The binder covers a patch of a PAS domain-containing protein from Azospirillaceae where short helices and loops meet a beta strand. Aromatic and aliphatic side chains line this surface, with charged residues around its rim.

Target sequence: MLQQDSDTSRAKLAALYAFWKSRRGDRWLPPWSSFHPEEFKSWMPNLLVVGVEGPGLYRLRLVGTRVVEYDGADHTGRMLHEVVKEPTRPVVLRQFDDCVHGARPMAFRYRTSDFSRTPAAIDKIFLPVTDAAGGVCRVLVCFYLDFRAQESRRRPTIQDYEHEGTTVAYDPEMLLTPGGLGA

Starting binder sequence: MSKKEKKRKKIYKVYQKDKKKYLKDINLDEKEIIFQGYSILQAAAEGKLKKPLSPEIKELVEIYKEEEK

In silico complex, binder last:
């Protein structure tokens, strides 16, 4: 039986959010120093580590191998504004700006207009982490695109989804609540 | 030094050299180089890489596979 992308991807995102929360201690945001690479095995192919260099200035510091497949290229080391094209660029930059300026975890739900595929929403989570001074220095990003048999003829990129759908921001706590996302 | 720290150091040394071959303009810190190493080792262990692996990376993949068991 084909498991729908929304159930499996939501469970993985919920687990990542819970893991990130577990590293807060008494702080609002967990320090980047509290995380170690081997702890991310469950998410690694779908994970991004994005460096914060200022408003609108975000650098791809790690791009998971599945995300490379989604994009069709490995953009590690490049600035996000150089990689994301119009008309998607301002949407994506605002997501990072909101997360970093608000200093809070965020999630975004996207609807794809490609109904020939499974019509489930696509979820993306943004988890900020801090340097020793308490400033947000990295954003951990994770999302899952599920390809079905009907989708085998072309390879969508992240920009296809963010460019096509209505995007709604929500609190990642809703991932931990049964029915929290209107299931 | 713990087992995990020794493994991280070995991964760092191998991937620091590979960084110079492929990622010359990227200013990654040590943790991020180790993240890249784990990402590649995981993909290699799952049979998802098509490119030949260097002997050093092949050795790490075998260690990675044994530790997963």
């Amino acid at each position: 039986m084909l498991q729908q992308d929304s159930d499996t991807s939501r469970a993985k995102l919920a687990a990542l959010y819970a893991f990130w929360k577990s590293r807060r201690g008494d702080r609002w945001l967990p320090p980047w120093s509290s995380f170690h690479p081997e702890e991310f095995k469950s998410w690694m192919p779908n994970l991004l580590v994005v460096g914060v260099e200022g408003p609108g200035l975000y650098r791809l510091r790690l791009v998971g191998t599945r995300v490379v497949e989604y994009d069709g290229a490995d953009h590690t080391g490049r600035m996000l504004h150089e990689v994301v094209k119009e008309p998607t660029r301002p949407v994506v930059l605002r997501q990072f700006d909101d997360c970093v300026h608000g200093a809070r975890p965020m999630a975004f739900r996207y609807r794809t207009s490609d109904f020939s595929r499974t019509p489930a929403a696509i979820d993306k989570i943004f988890l900020p982490v801090t340097d020793a001074a308490g400033g947000v220095c990295r954003v951990l990003v994770c999302f899952y695109l599920d390809f079905r048999a009907q989708e085998s003829r072309r390879r969508p990129t992240i920009q296809d989804y963010e460019h096509e759908g209505t995007t709604v921001a929500y609190d990642p706590e809703m991932l931990l609540t049964p029915g929290g996302l209107g299931a | 030094m713990s087992k995990k720290e020794k493994k991280r150091k070995k991964i760092y040394k191998v991937y620091q050299k590979d960084k110079k071959k492929y990622l010359k303009d990227i200013n990654l810190d040590e943790k991020e180089i180790i993240f890249q190493g784990y990402s590649i080792l995981q993909a290699a262990a799952e049979g998802k890489l098509k490119k030949p692996l260097s002997p050093e990376i092949k050795e790490l993949v075998e260690i990675y596979k044994e530790e997963e068991k």

All structures and binding effects described here are predicted by computation, and none has been measured. Every swap is in the binder, and each mutant is compared with the parent sequence, the best design up to that point.

Q: Binder E32, in helix 2, forms salt bridges with target R61 and R138. What does E32D do?

A: The mutant is expected to be a stronger binder and becomes the parent sequence. D32 keeps both salt bridges and still lies against R61. The shorter side chain may hold the same charge in place with less flexibility to give up.

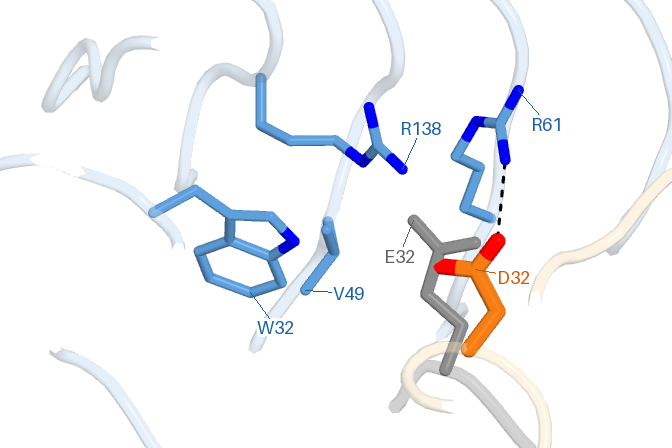
E32D with target W32, R61 and R138, showing the old side chain in gray, the new one in orange and the target's residues in blue. Here and below, any dashes link polar atoms that lie close in one sampled model; the text goes by what most predictions agree on, which may be fewer bonds.

Q: Binder R8, in helix 1, touches target H36 and pairs with E38. Binder N27, in a loop, grazes target R61, while D32 bridges the two arginines. How do R8K, N27D and D32E fare together?

A: They are predicted to be strongly deleterious and are dropped. K8 keeps its salt bridge but loses target H36, D27 makes a backbone hydrogen bond to target R61, and E32 retains both bridges. Undoing the previous gain probably explains only part of so large a loss.

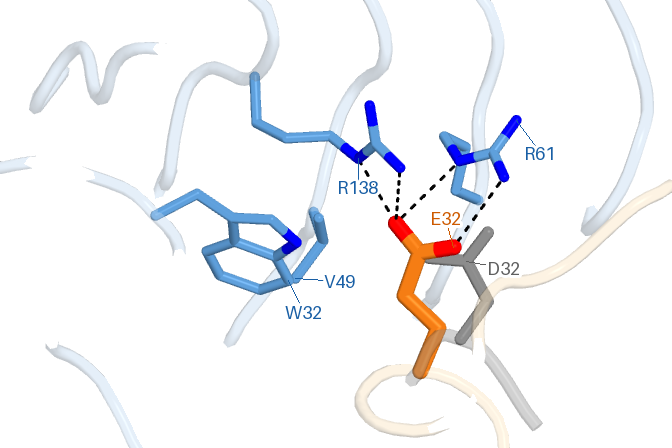
D32E with target W32, R61 and R138.

Q: Binder L28 rests on target R61 from the loop before helix 2. What follows from L28V?

A: The swap is predicted to be neutral, so L28 stays. Valine hardly reaches the arginine, suggesting that this packing contributes little.

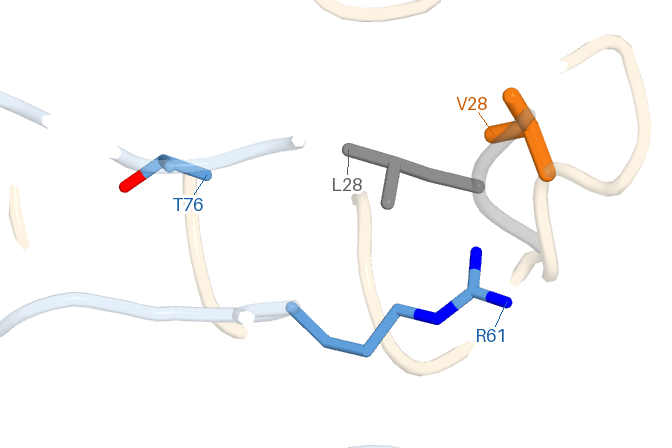
L28V with target R61 and T76.

Q: Binder S39, in helix 2, touches target M44, while Q16 in helix 1 and I26 in the loop have no steady target contact. What about Q16N, I26T and S39N?

A: This combination is expected to enhance affinity, and all three swaps are kept. N39 touches target M44 and L62 and hydrogen-bonds to the backbone of V63 and T65, while binder N16 and T26 remain uninvolved. An amide reaching backbone that serine missed is the likeliest explanation, though S39N is not tested alone.

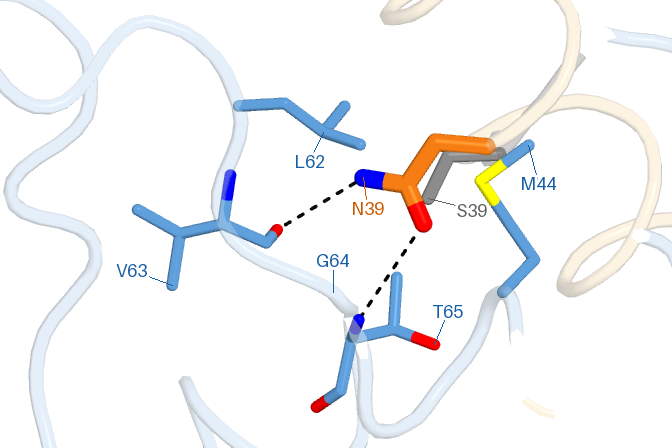
S39N with target M44, L62, V63, G64 and T65.

Q: Binder I57, in helix 3, has no lasting contact with the target. What is the effect of I57M?

A: It is predicted to be beneficial and joins the parent sequence. Methionine also stays clear of the target, so the contacts do not explain the gain.

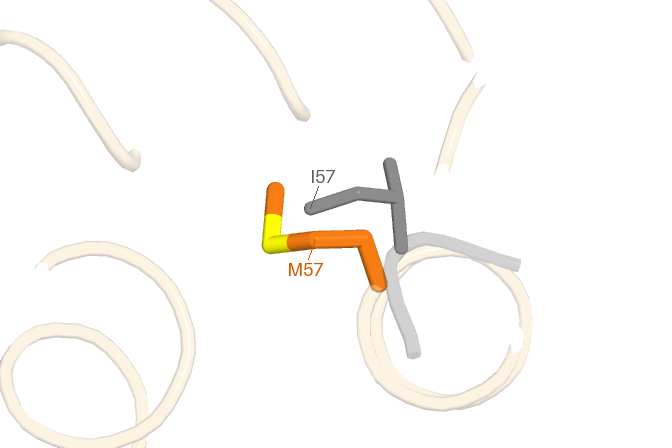
I57M, with no target residue close enough to be drawn.

Q: Binder F35, in helix 2, nestles among target W32, H36, P37, F40 and L62. In helix 1, K4 grazes target E38 and R8 pairs with it. What happens with K4Y, R8N and F35I?

A: The mutant is expected to be a much weaker binder and is discarded. Y4 packs against target E38, and N8 offers it a hydrogen bond in place of the salt bridge. I35 reaches target M44, but H36 loses both of its partners. Removing the ring, the positive charges or both could be responsible.

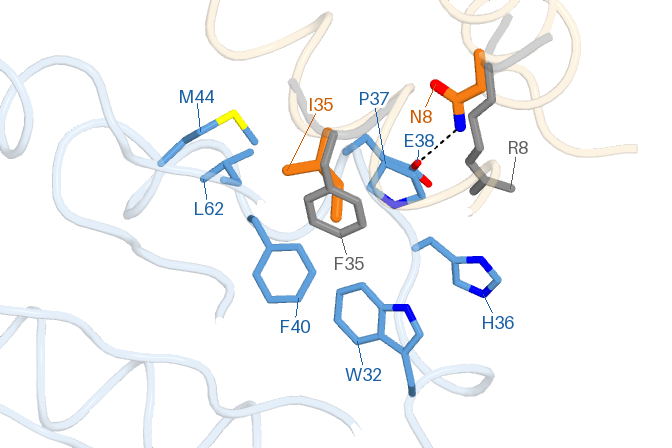
F35I and R8N with target W32, H36, P37, E38, F40, M44 and L62.

Q: Binder A43, in helix 2, touches target T65, loop residue K48 sits near target R66, and K19 in helix 1 has no steady partner. How do K19S, A43S and K48G turn out?

A: Together they are expected to enhance affinity, and they are carried forward. S43 still touches target T65, S19 and G48 make no steady contact, and binder T26 gains a backbone hydrogen bond to target R59. Removing a positive charge beside an arginine plausibly relieves repulsion, but the credit cannot be divided.

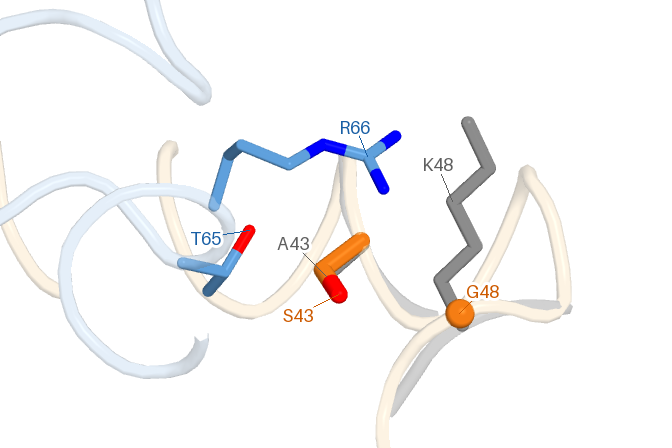
A43S and K48G with target T65 and R66.

Q: Binder Y22, in helix 1, makes no steady target contact. What does Y22F bring?

A: The predicted effect is neutral, and tyrosine remains. F22 settles against target D74 and T76, a reminder that added contacts need not improve a design.

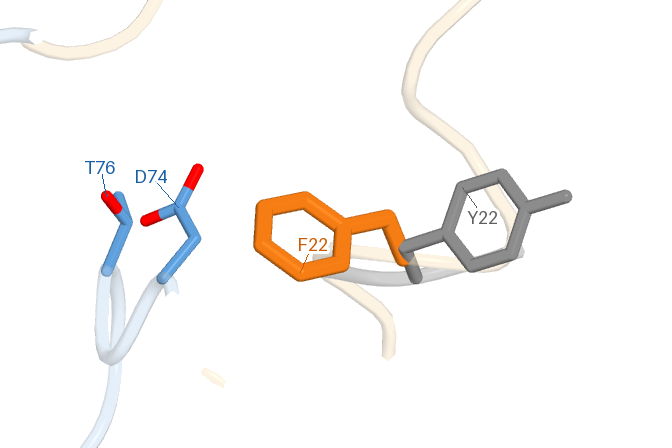
Y22F with target D74 and T76.

Q: Binder F35 occupies its hydrophobic site, neighbouring helix 2 residue I40 skims target T65, and E68 in helix 3 pairs with target K41. What comes of F35L, I40K and E68Y?

A: They are expected to reduce affinity sharply and are not retained. L35 keeps most of the ring's neighbours but loses target H36, and K40 finds no steady partner. Y68 touches target K41 without a salt bridge, and the binder loop loses its hold on target R59. Poorer filling at position 35 and the missing charge pair are both plausible causes.

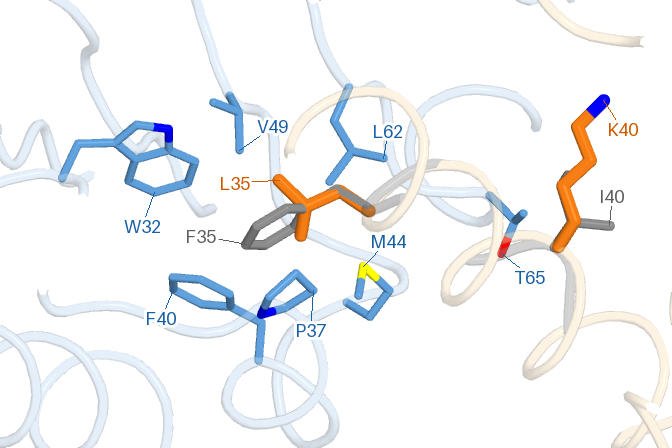
F35L and I40K with target W32, P37, F40, L62 and T65.

Q: Binder D29, in the loop before helix 2, forms a salt bridge with target R138. How does D29E compare?

A: It is predicted to be deleterious, so aspartate stays. E29 still pairs with target R138, but binder D32 no longer does, and T26 and N27 lose contact with target R59. The longer side chain seems to preserve its own interaction at its neighbours' expense.

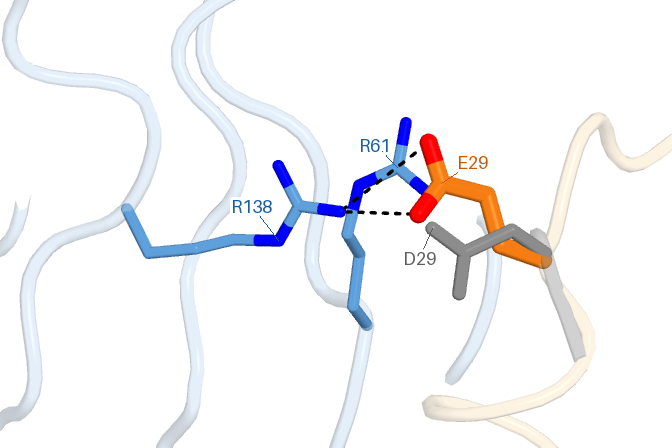
D29E with target R61 and R138.

Q: Binder Y38, in helix 2, lies against target P37 and E38. What does Y38D do?

A: A much weaker binder is expected, and the swap is rejected. The mutant cannot be placed on the target with confidence, so its contacts are unknown. Aspartate probably both removes the surface that covers the proline and puts a negative charge near the glutamate.

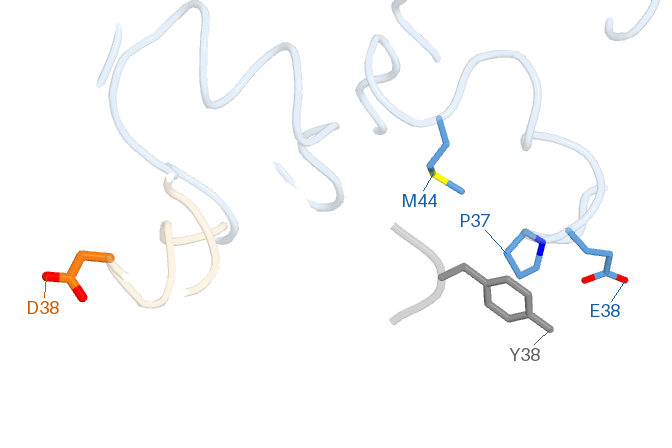
Y38D laid onto the parent sequence's pose, with target P37, E38 and M44.

Q: With binder Y38 again resting on target P37 and E38, what about Y38F?

A: This swap is predicted to be neutral, leaving the parent sequence unchanged. Phenylalanine touches the same target residues. Taken with Y38D, this suggests that the ring matters and the hydroxyl is dispensable.

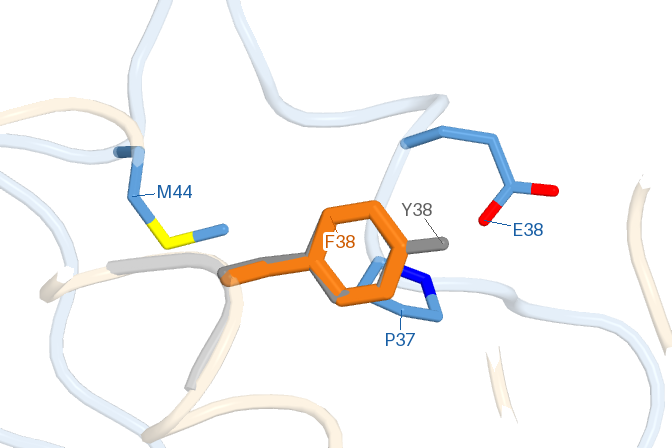
Y38F with target P37, E38 and M44.

Q: In helix 2, binder K31 lies on target W32 and hydrogen-bonds to the backbone of target W32 and F35, while Q36 touches target L62. Binder loop residue L49 has no steady target contact. How do K31V, Q36L and L49A fare?

A: The set is predicted to be highly deleterious and is dropped. V31 still touches target W32 but makes no hydrogen bonds to it or to target F35. L36 keeps target L62, A49 meets target T65, and binder N39 loses its bond to that threonine's backbone. The missing hydrogen bonds may account for the loss.

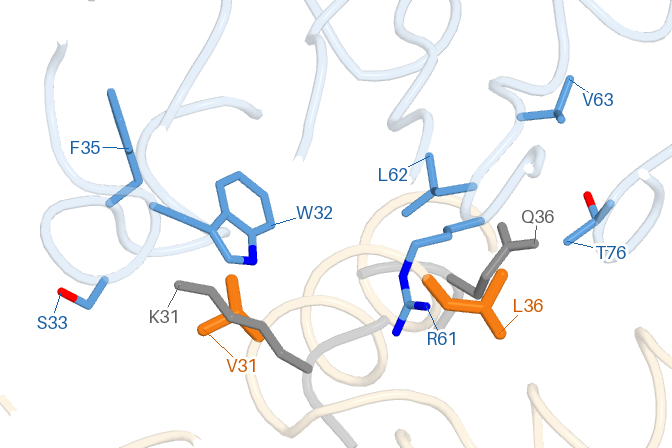
Q36L and K31V with target W32, F35, R61 and L62.

Q: Binder K31 holds the target backbone, I34 in the same helix brushes target P37, and L49 has no steady partner. What results from K31E, I34P and L49G?

A: A large reduction in affinity is expected, and none is kept. E31 trades the backbone bonds for a salt bridge with target R138, P34 only brushes target P37, and G49 makes no steady contact. Proline may also distort helix 2, so the charge reversal cannot be blamed alone.

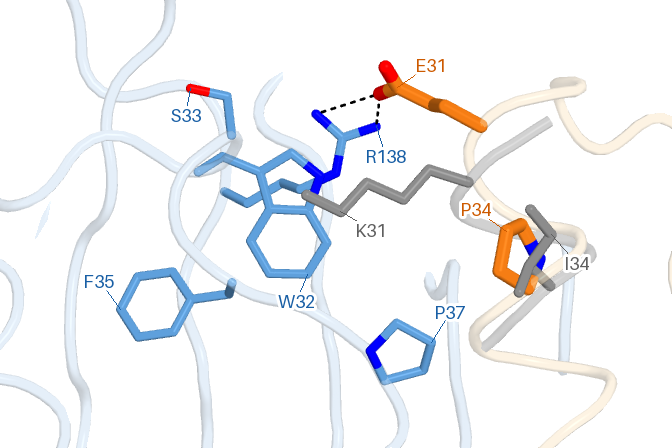
K31E and I34P with target W32, F35, P37 and R138.

Q: Binder K4 grazes target E38, D32 bridges target R61 and R138, and loop residue K51 pairs with target D74. What do K4Y, D32N and K51H do?

A: This mutant is expected to be a far weaker binder and is set aside. Y4 packs on target E38 and N32 hydrogen-bonds to the backbone of target R61, but the salt bridges from binder positions 32 and 51 vanish. Asparagine has nearly the shape of aspartate, which points to lost charge as a likely contributor.

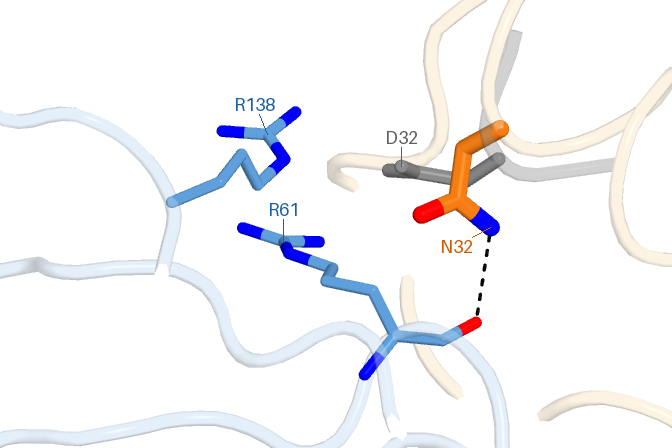
D32N with target R61 and R138.

Q: Binder K31 bonds to the target backbone, binder F35 sits among target W32, P37 and F40, and binder E68 pairs with target K41. What is the effect of K31M, F35M and E68D?

A: They are predicted to be strongly deleterious, and the parent sequence stands. M31 spreads over target W32, F35, H36 and P37 without the hydrogen bonds. M35 exchanges target H36 for M44, and D68 loses target K41. Flexible hydrophobic contact apparently cannot replace the ring and polar interactions together.

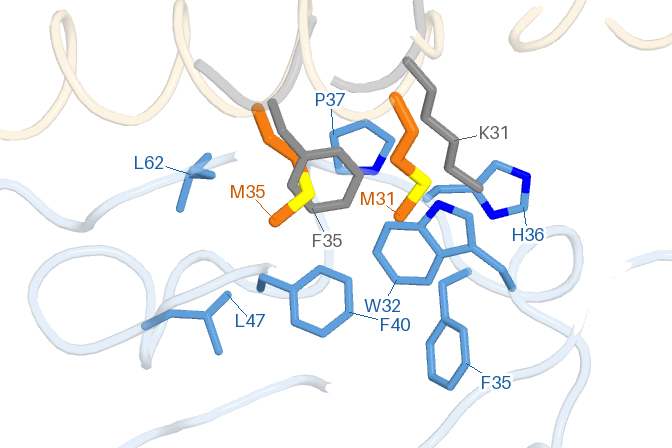
F35M and K31M with target W32, F35, H36, P37, F40 and L62.

Q: Binder K31 bonds to the backbone of target W32 and F35, I34 brushes target P37, and G48 has no steady contact. How do K31S, I34Q and G48S turn out?

A: They are expected to reduce affinity greatly and are not adopted. S31 hydrogen-bonds to target W32 but loses the lysine's backbone bonds, while Q34 and S48 merely skim target P37 and T65. Binder T26 and N39 lose their bonds to target R59 and T65. Serine may be too short to stand in for lysine, though its companions could contribute.

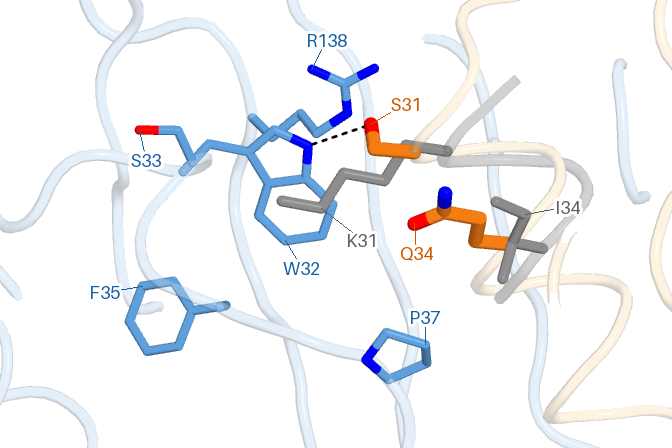
K31S and I34Q with target W32, F35, P37 and R138.

The best design carries Q16N, K19S, I26T, E32D, S39N, A43S, K48G and I57M. It is expected to be a much stronger binder than the start, and its interface is modelled with confidence.

Final binder sequence: MSKKEKKRKKIYKVYNKDSKKYLKDTNLDEKDIIFQGYNILQSAAEGGLKKPLSPEMKELVEIYKEEEK

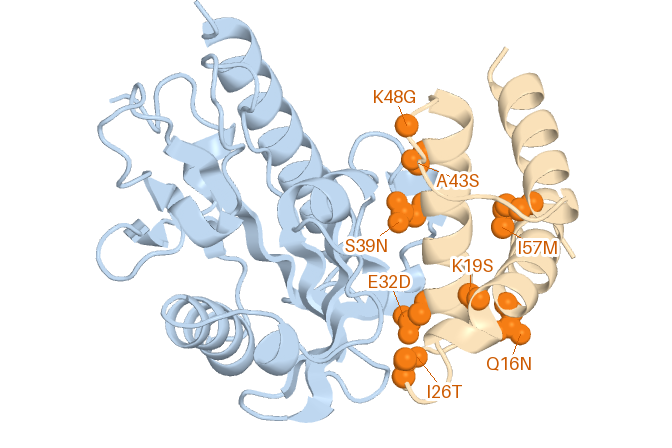
The final complex, with the target in pale blue, the binder in pale orange and side chains that differ from the start as orange spheres.

Against this target, the predictions favor an interface built on binder helix 2 and the loop before it. Position 38 calls for an aromatic ring over target P37, and positions 29 and 32 do best with aspartate facing target R138 and R61. Evidence from combined swaps also favors phenylalanine at 35 among target W32, P37, F40 and L62, lysine at 31 to reach the target backbone, and asparagine at 39 to bond to the backbone of target V63 and T65. With the same caveat, it supports keeping binder R8, K51 and E68 opposite target E38, D74 and K41.

The predictions argue against lengthening the aspartates or placing an acid at 38. More tentatively, they disfavor a positive charge beside target R66, and trading backbone hydrogen bonds or salt bridges for extra hydrophobic contact.